A phenylalanine on a helix of PqqD lies at the heart of the site studied here, with aliphatic side chains around it and acidic ones along the rim. PqqD, or coenzyme PQQ synthesis protein D, is a bacterial protein, and the binder is a nanobody of 121 residues. Every structure and outcome described here is computed, and none is measured.

Target sequence: MQTTFSEALHSNRNRLIRRTKDAISTELDGETVILNIDTGIYSGLDQVGTTIWNTLAEPATFFNLKERIMADYEVSEQRCSDDLCAFLDELLKNRLITLDDGETA

Starting nanobody: QVQLQESGGGLVQAGGSLRLSCAASRSIDSFNSMNWYRQPPGMQRELVATITSGGSTNYADSVKGRFTISRDRARNTVYLQMNSLKPEDTGVYYCNAVIAFGNDILSFKYWGQGTQVTVSS

Co-folded model of the target and the binder:
Amino acid sequence: MQTTFSEALHSNRNRLIRRTKDAISTELDGETVILNIDTGIYSGLDQVGTTIWNTLAEPATFFNLKERIMADYEVSEQRCSDDLCAFLDELLKNRLITLDDGETA
Amino acid sequence: QVQLQESGGGLVQAGGSLRLSCAASRSIDSFNSMNWYRQPPGMQRELVATITSGGSTNYADSVKGRFTISRDRARNTVYLQMNSLKPEDTGVYYCNAVIAFGNDILSFKYWGQGTQVTVSS
């Protein structure tokens, strides 16, 4: 059974989030297309998802990503946190991101 | 992981009908919308039909009145009934499922592998 992003975040809120080595991506018409080369599954991200993905070109914490979104979009902190957590859980389920192994900031 | 599997494509004469199916590996109620796209030979992929979680449908002008999107929640399947087919309907048809967050500007999309539809004159 796969660990959810929310569960992983509760264990260490400062863990770094990074793209997996199996995820390759390209931008097409303002959206991102991601292929996981191990699973062979294609995923797509729209404008905000592309912003998050581009920020993950370097490892980042959950709070780094939230701060980036709130700089560009009108959203409450609580709504941003909820939406971002759900989105990252989808990325984790699709093996597009990982969390660092127990390393704390 | 979510998988979408299209089926039902094939070769059909102009004026004929086909029904495409898109089977999902999880409840289709978990998606905000499911869509059919097509990619004609040498052209960009285009949206053909949408069904939202609430059941609202929308169609490209080129297919209105000829195509119908529907769903079977018990089978986790979305259908595209294509009637009065024309040669210009030829292309690869893709099923797409969208999970939207926030104000619908944050989304995650799942794509099927596609099914070929060829309409001969």

Residues are numbered sequentially along each chain, without an antibody numbering scheme. The central phenylalanine is the target's F87, which the nanobody approaches with F101, L106 and F108 of its CDR3 loop. Outside that loop, R26 of CDR1 forms a salt bridge with the target's E90. Substitutions are always in the nanobody, and each variant is built on the running best and compared with it, beginning with the starting design.

F108Q, in CDR3, scores far below the starting design. The original ring lies among the target's L45, F87, L91 and L96 and also touches S43, E90 and N94. With glutamine there is no reliable model of the complex. A polar amide is probably a poor replacement for a ring in such hydrophobic surroundings, and F108 stays.

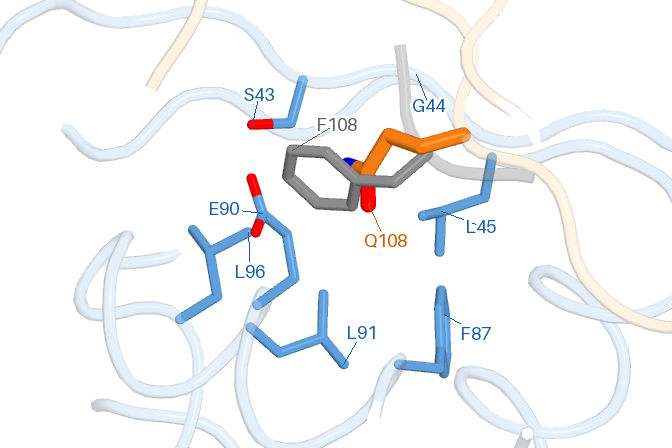
F108Q, with the old side chain in gray, the new one in orange and target residues, including L45, F87, L91 and L96, in blue. Throughout, dashed lines are the polar contacts of just the one model drawn; a bond that most other predictions lack is treated as absent in the text.

Y110F, further along CDR3, is predicted to be severely damaging. Tyrosine hydrogen-bonds to the target's E90 and N94, while the phenylalanine variant cannot be placed on the target with confidence. Only a hydroxyl separates the two, which suggests that its hydrogen bonds help anchor the loop. Y110 is kept.

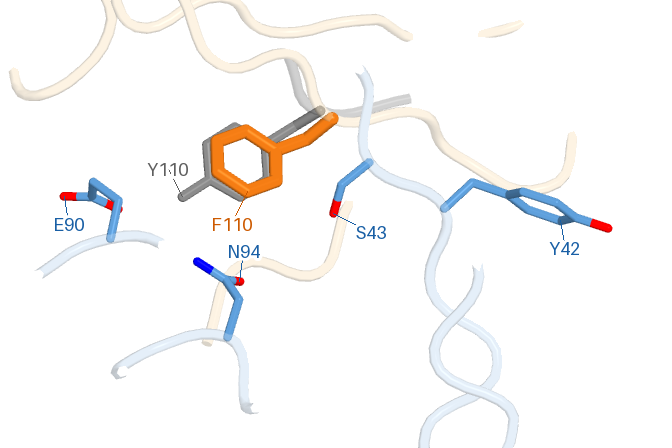
Y110F with the target's Y42, S43, E90 and N94.

I105L, in the middle of CDR3, scores level with the starting design and is not adopted. Isoleucine rests against the target's V48 and Y73, whereas leucine only grazes D46 and V48. That packing seems to contribute little, since it can be given up at no apparent cost.

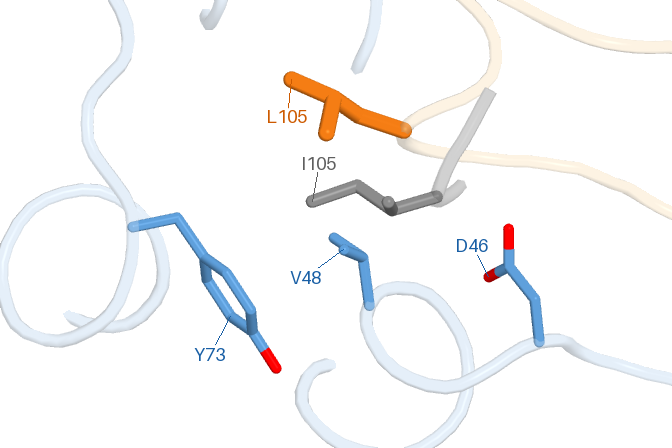
I105L beside the target's D46, V48 and Y73.

N103S, also in CDR3, is predicted to improve binding. Asparagine has no stable contact with the target, but serine hydrogen-bonds to the target's D83, with the backbone taking part as well. A short hydroxyl side chain is a natural partner for a carboxylate, which may account for the gain. This variant becomes the running best.

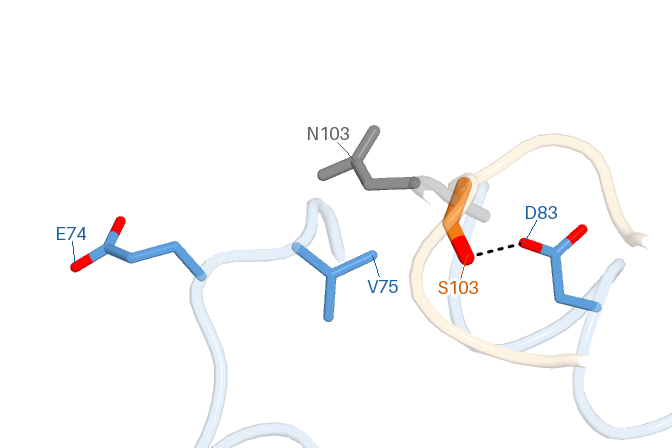
N103S with the target's E74, V75 and D83.

I105G + K109H, both in CDR3, outperforms the running best in silico. Position 105 gives up side-chain contact with the target's V48 and V75, and the glycine forms backbone-to-backbone hydrogen bonds with Q47 and V48. At 109, histidine exchanges lysine's salt bridge to the target's E31 for a hydrogen bond to D46, keeping the backbone pairing with G44.

The design advances despite losing some other contacts, including a backbone hydrogen bond from the nanobody's S107 to the target's D46. Glycine may let the loop settle closer, but neither substitution is tested alone, so the credit goes to the pair. Both are carried forward.

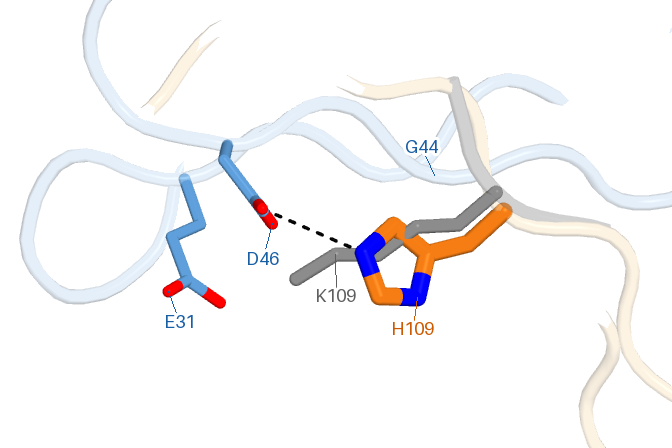
K109H with the target's E31, G44 and D46.

L106Y, in CDR3, is inferior by the score and is dropped. Leucine touches the target's V48, D83 and F87, and tyrosine extends that reach to I52 and L84. Elsewhere, the nanobody's W111 gains contact with the target's Y42, while its Q1 leaves T39 and I41. Touching more residues does not ensure a better fit: the large, polar-tipped ring may sit awkwardly in this mostly hydrophobic recess.

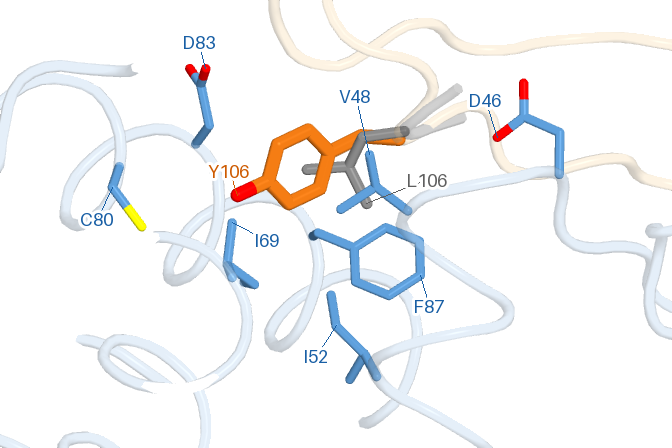
L106Y among target residues including V48, I52, D83 and F87.

D104W, in CDR3, is predicted to be advantageous. Aspartate only brushes the target's V48. Tryptophan spreads across V48, I69, Y73, V75, R79 and D83 and hydrogen-bonds to D83, and the nanobody's F108 regains contact with the target's F87. An indole seems well matched to this patch, offering a broad nonpolar face and an NH for the carboxylate. Removing a negative charge near an acidic surface may also help. W104 joins the running best.

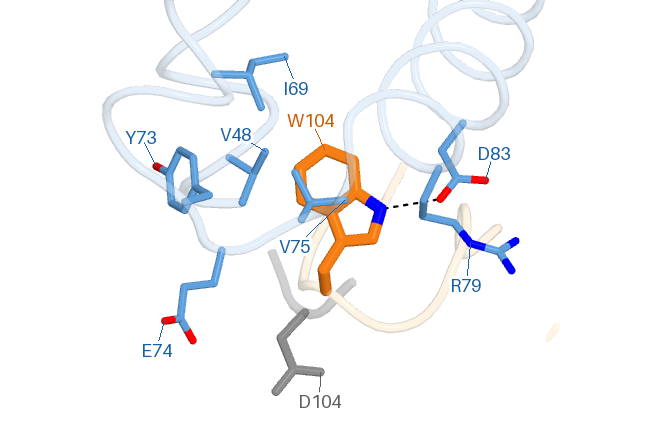
D104W with target residues including V48, I69, Y73, V75, R79 and D83.

I99L, early in CDR3, is predicted to be tolerated, with no real gain. Either isomer leans against the target's E90, and the nanobody's Q1 picks up contact with the target's I41. The position of the side-chain branch appears unimportant here, and I99 remains.

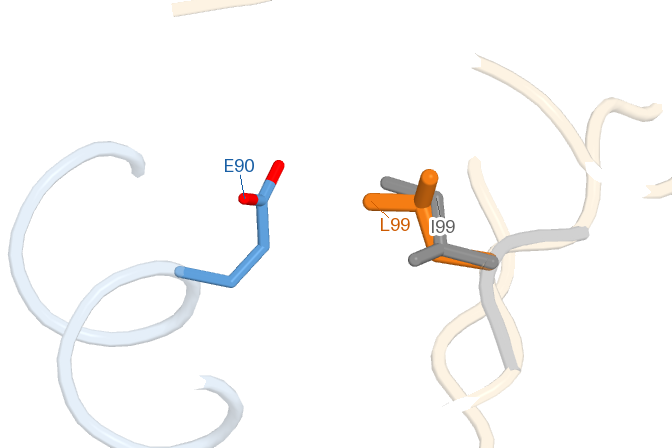
I99L next to the target's E90.

I99L + S103N, which also restores the original asparagine in CDR3, scores about the same as the running best. Leucine again touches the target's E90. S103 by now has no lasting contact with the target, and asparagine merely skims R79. Serine's earlier advantage may have faded now that the nanobody's W104 bonds to the target's D83, a reminder that a residue's value can depend on its neighbours. Neither substitution is kept.

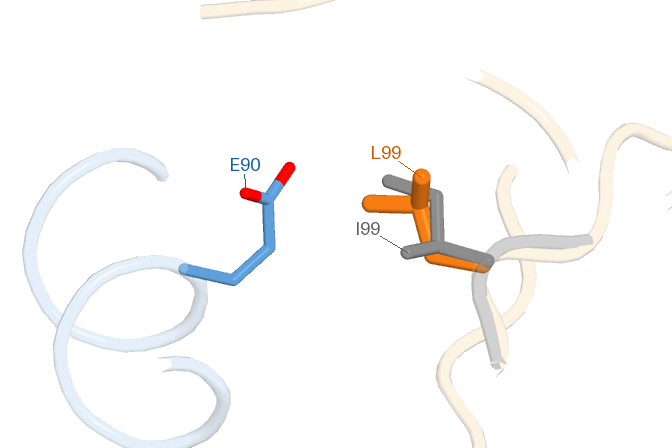
I99L, from the double variant, with the target's E90.

G105D underperforms in silico, so the CDR3 glycine stays. In these models both residues have only glancing contact with the target's D46 and V48, and the contacts do not explain the decline. Aspartate may be repelled by D46, or it may restrict a backbone shape that glycine allows.

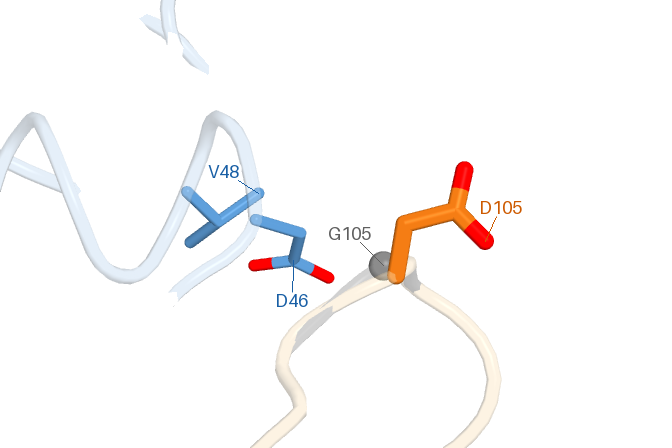
G105D near the target's D46 and V48.

G102W + Y110F, both in CDR3, is far inferior by the score and is discarded. Glycine at 102 lightly touches the target's D83, whereas tryptophan lies against R79. F110 still contacts the target's N94 but loses the hydrogen bonds to E90 and N94. The nanobody's N-terminus gains backbone hydrogen bonds to the target's K93 and N94, while its F108 loses touch with F87. Y110F alone is heavily penalized in the starting design and could explain this result, so the effect of G102W remains unknown.

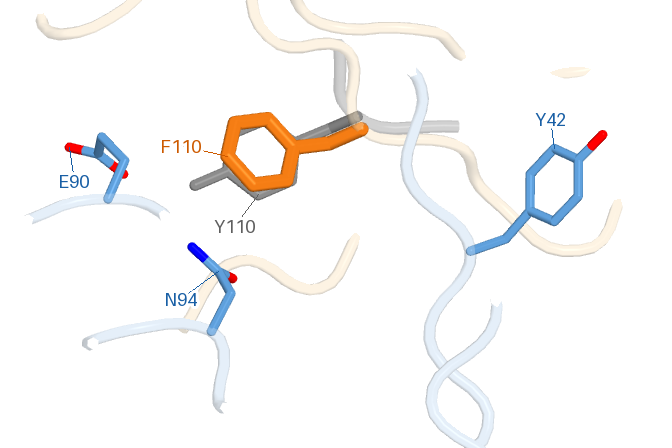
Y110F, from the double variant, with the target's Y42, E90 and N94.

G102A + L106R, again in CDR3, is predicted to impair binding greatly. No dependable pose emerges, so there are no new contacts to compare with glycine's faint touch on the target's D83 or leucine's fit against V48, D83 and F87. Burying a charged arginine in leucine's place is a plausible cause, although alanine could also disturb the loop. The running best is unchanged.

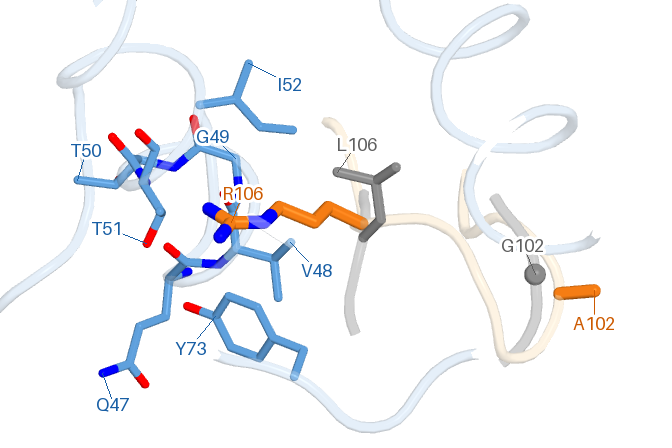
G102A + L106R laid onto the earlier design's pose, with target residues including V48, G49, I52 and Y73.

L106I scores below the running best and is set aside. Both CDR3 side chains touch the target's V48, D83 and F87, so the contacts offer no explanation. Isoleucine branches closer to the backbone and may fill the recess less comfortably. Taken with the tyrosine result, this suggests that shape matters at 106 as well as hydrophobicity.

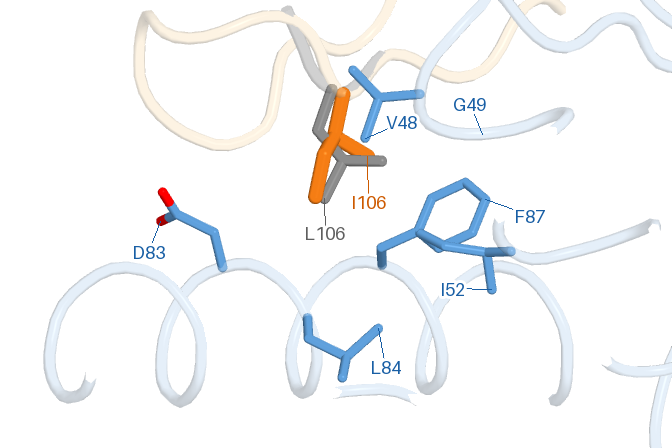
L106I among target residues including V48, I52, D83 and F87.

S107K, in CDR3, is superior by the score. Serine hydrogen-bonds to the target's D46, while lysine lies against that residue without a modelled salt bridge. A positive charge near an acidic rim may be favorable even without direct pairing, though the contacts alone do not establish this. K107 is carried forward.

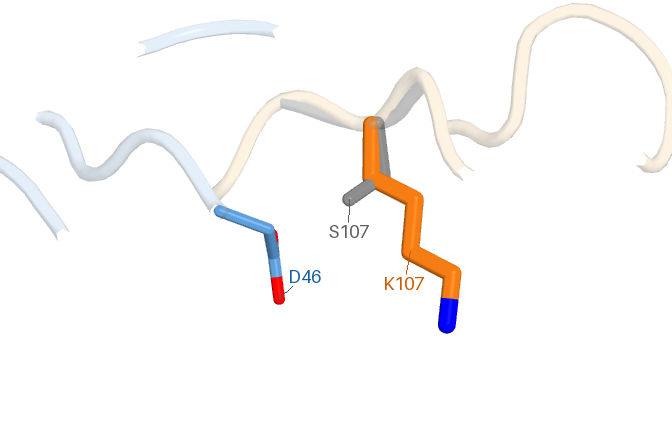
S107K beside the target's D46.

F101L, in CDR3, underperforms by a wide margin in silico. Phenylalanine covers the target's A86, F87 and E90, and leucine retains only A86 and F87. The nanobody also loses the contact between its F108 and the target's F87, and the hydrogen bond from its Q113 to the target's G40. A broad, flat ring may be needed against this helix to keep the rest of the loop seated. F101 stays.

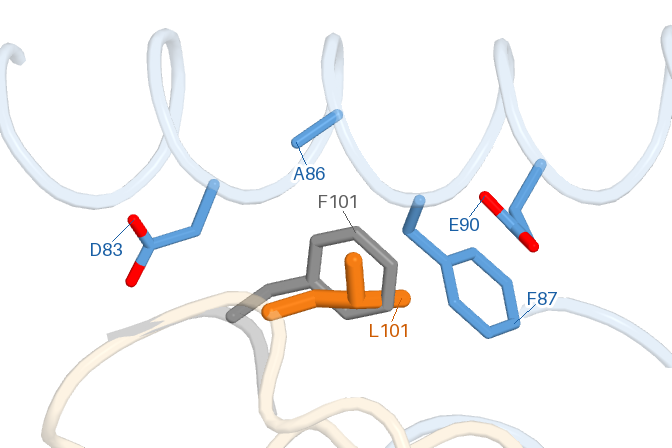
F101L with the target's D83, A86, F87 and E90.

L106F + F108L, which swaps two CDR3 side chains, scores far below the running best and is not kept. F106 adds the target's I52, I69 and L84 to leucine's contacts. L108, however, holds only E90 and L91, losing S43, L45, F87, N94 and L96. The nanobody's H109 also loses its hydrogen bond to the target's D46. An underfilled pocket at 108 and crowding at 106 would both fit the earlier variants, but their shares cannot be separated.

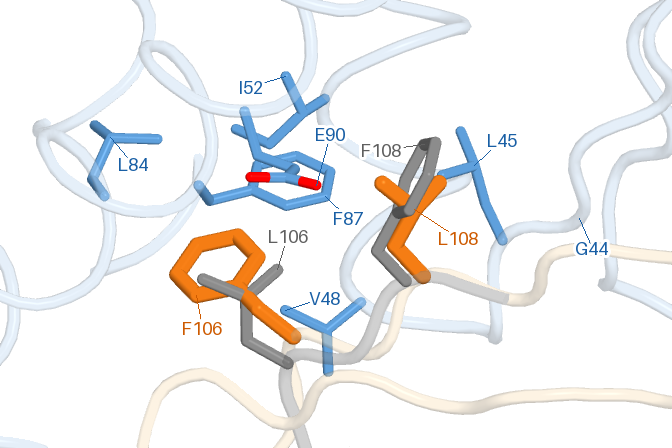
L106F + F108L with target residues including L45, V48, I52, L84, F87 and E90.

F101Y, in CDR3, is predicted to leave binding essentially unchanged and is not adopted. Tyrosine keeps the target's A86 and F87 and touches D83 in place of E90. Because leucine and tyrosine both lose E90 yet fare so differently, the aromatic ring is more likely what matters at 101.

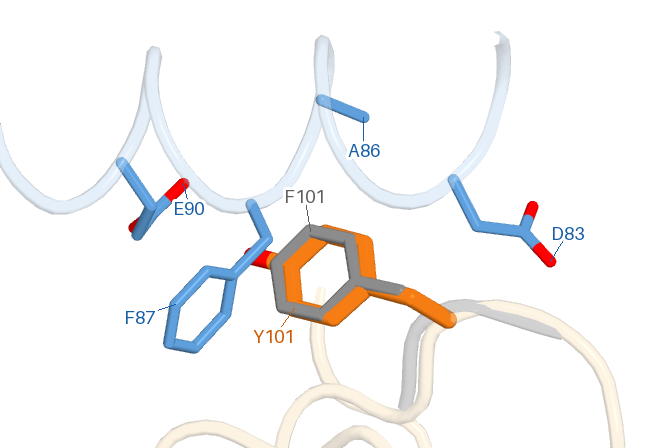
F101Y with the target's D83, A86, F87 and E90.

The best design overall carries N103S + D104W + I105G + S107K + K109H. It scores far above the starting nanobody, and its interface is predicted with confidence.

Final nanobody: QVQLQESGGGLVQAGGSLRLSCAASRSIDSFNSMNWYRQPPGMQRELVATITSGGSTNYADSVKGRFTISRDRARNTVYLQMNSLKPEDTGVYYCNAVIAFGSWGLKFHYWGQGTQVTVSS

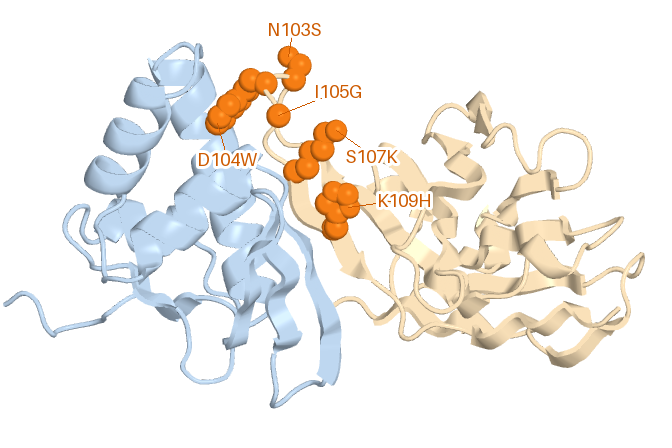
The whole final complex, with the target in pale blue, the nanobody in pale orange and the side chains that differ from the start as orange spheres.

For this target, the predictions favor a CDR3 that surrounds the target's F87 with well-fitted hydrophobic side chains: an aromatic ring at 101, leucine at 106 and phenylalanine at 108. They favor tryptophan at 104, covering the target's V48, I69, Y73 and V75 while bonding to D83, and tyrosine at 110, bonding to E90 and N94. Near the target's D46 they favor lysine at 107 and, as a pair, glycine at 105 with histidine at 109. The nanobody's H109 and framework W111 also pair through their backbones with the target's strand at G44 and Y42. Positions 99 and, with W104 present, 103 appear to accept conservative changes.

The predictions argue against removing the hydroxyl at 110, replacing the ring at 101 or 108, enlarging or rebranching the leucine at 106, and placing an acidic side chain at 105 beside the target's D46.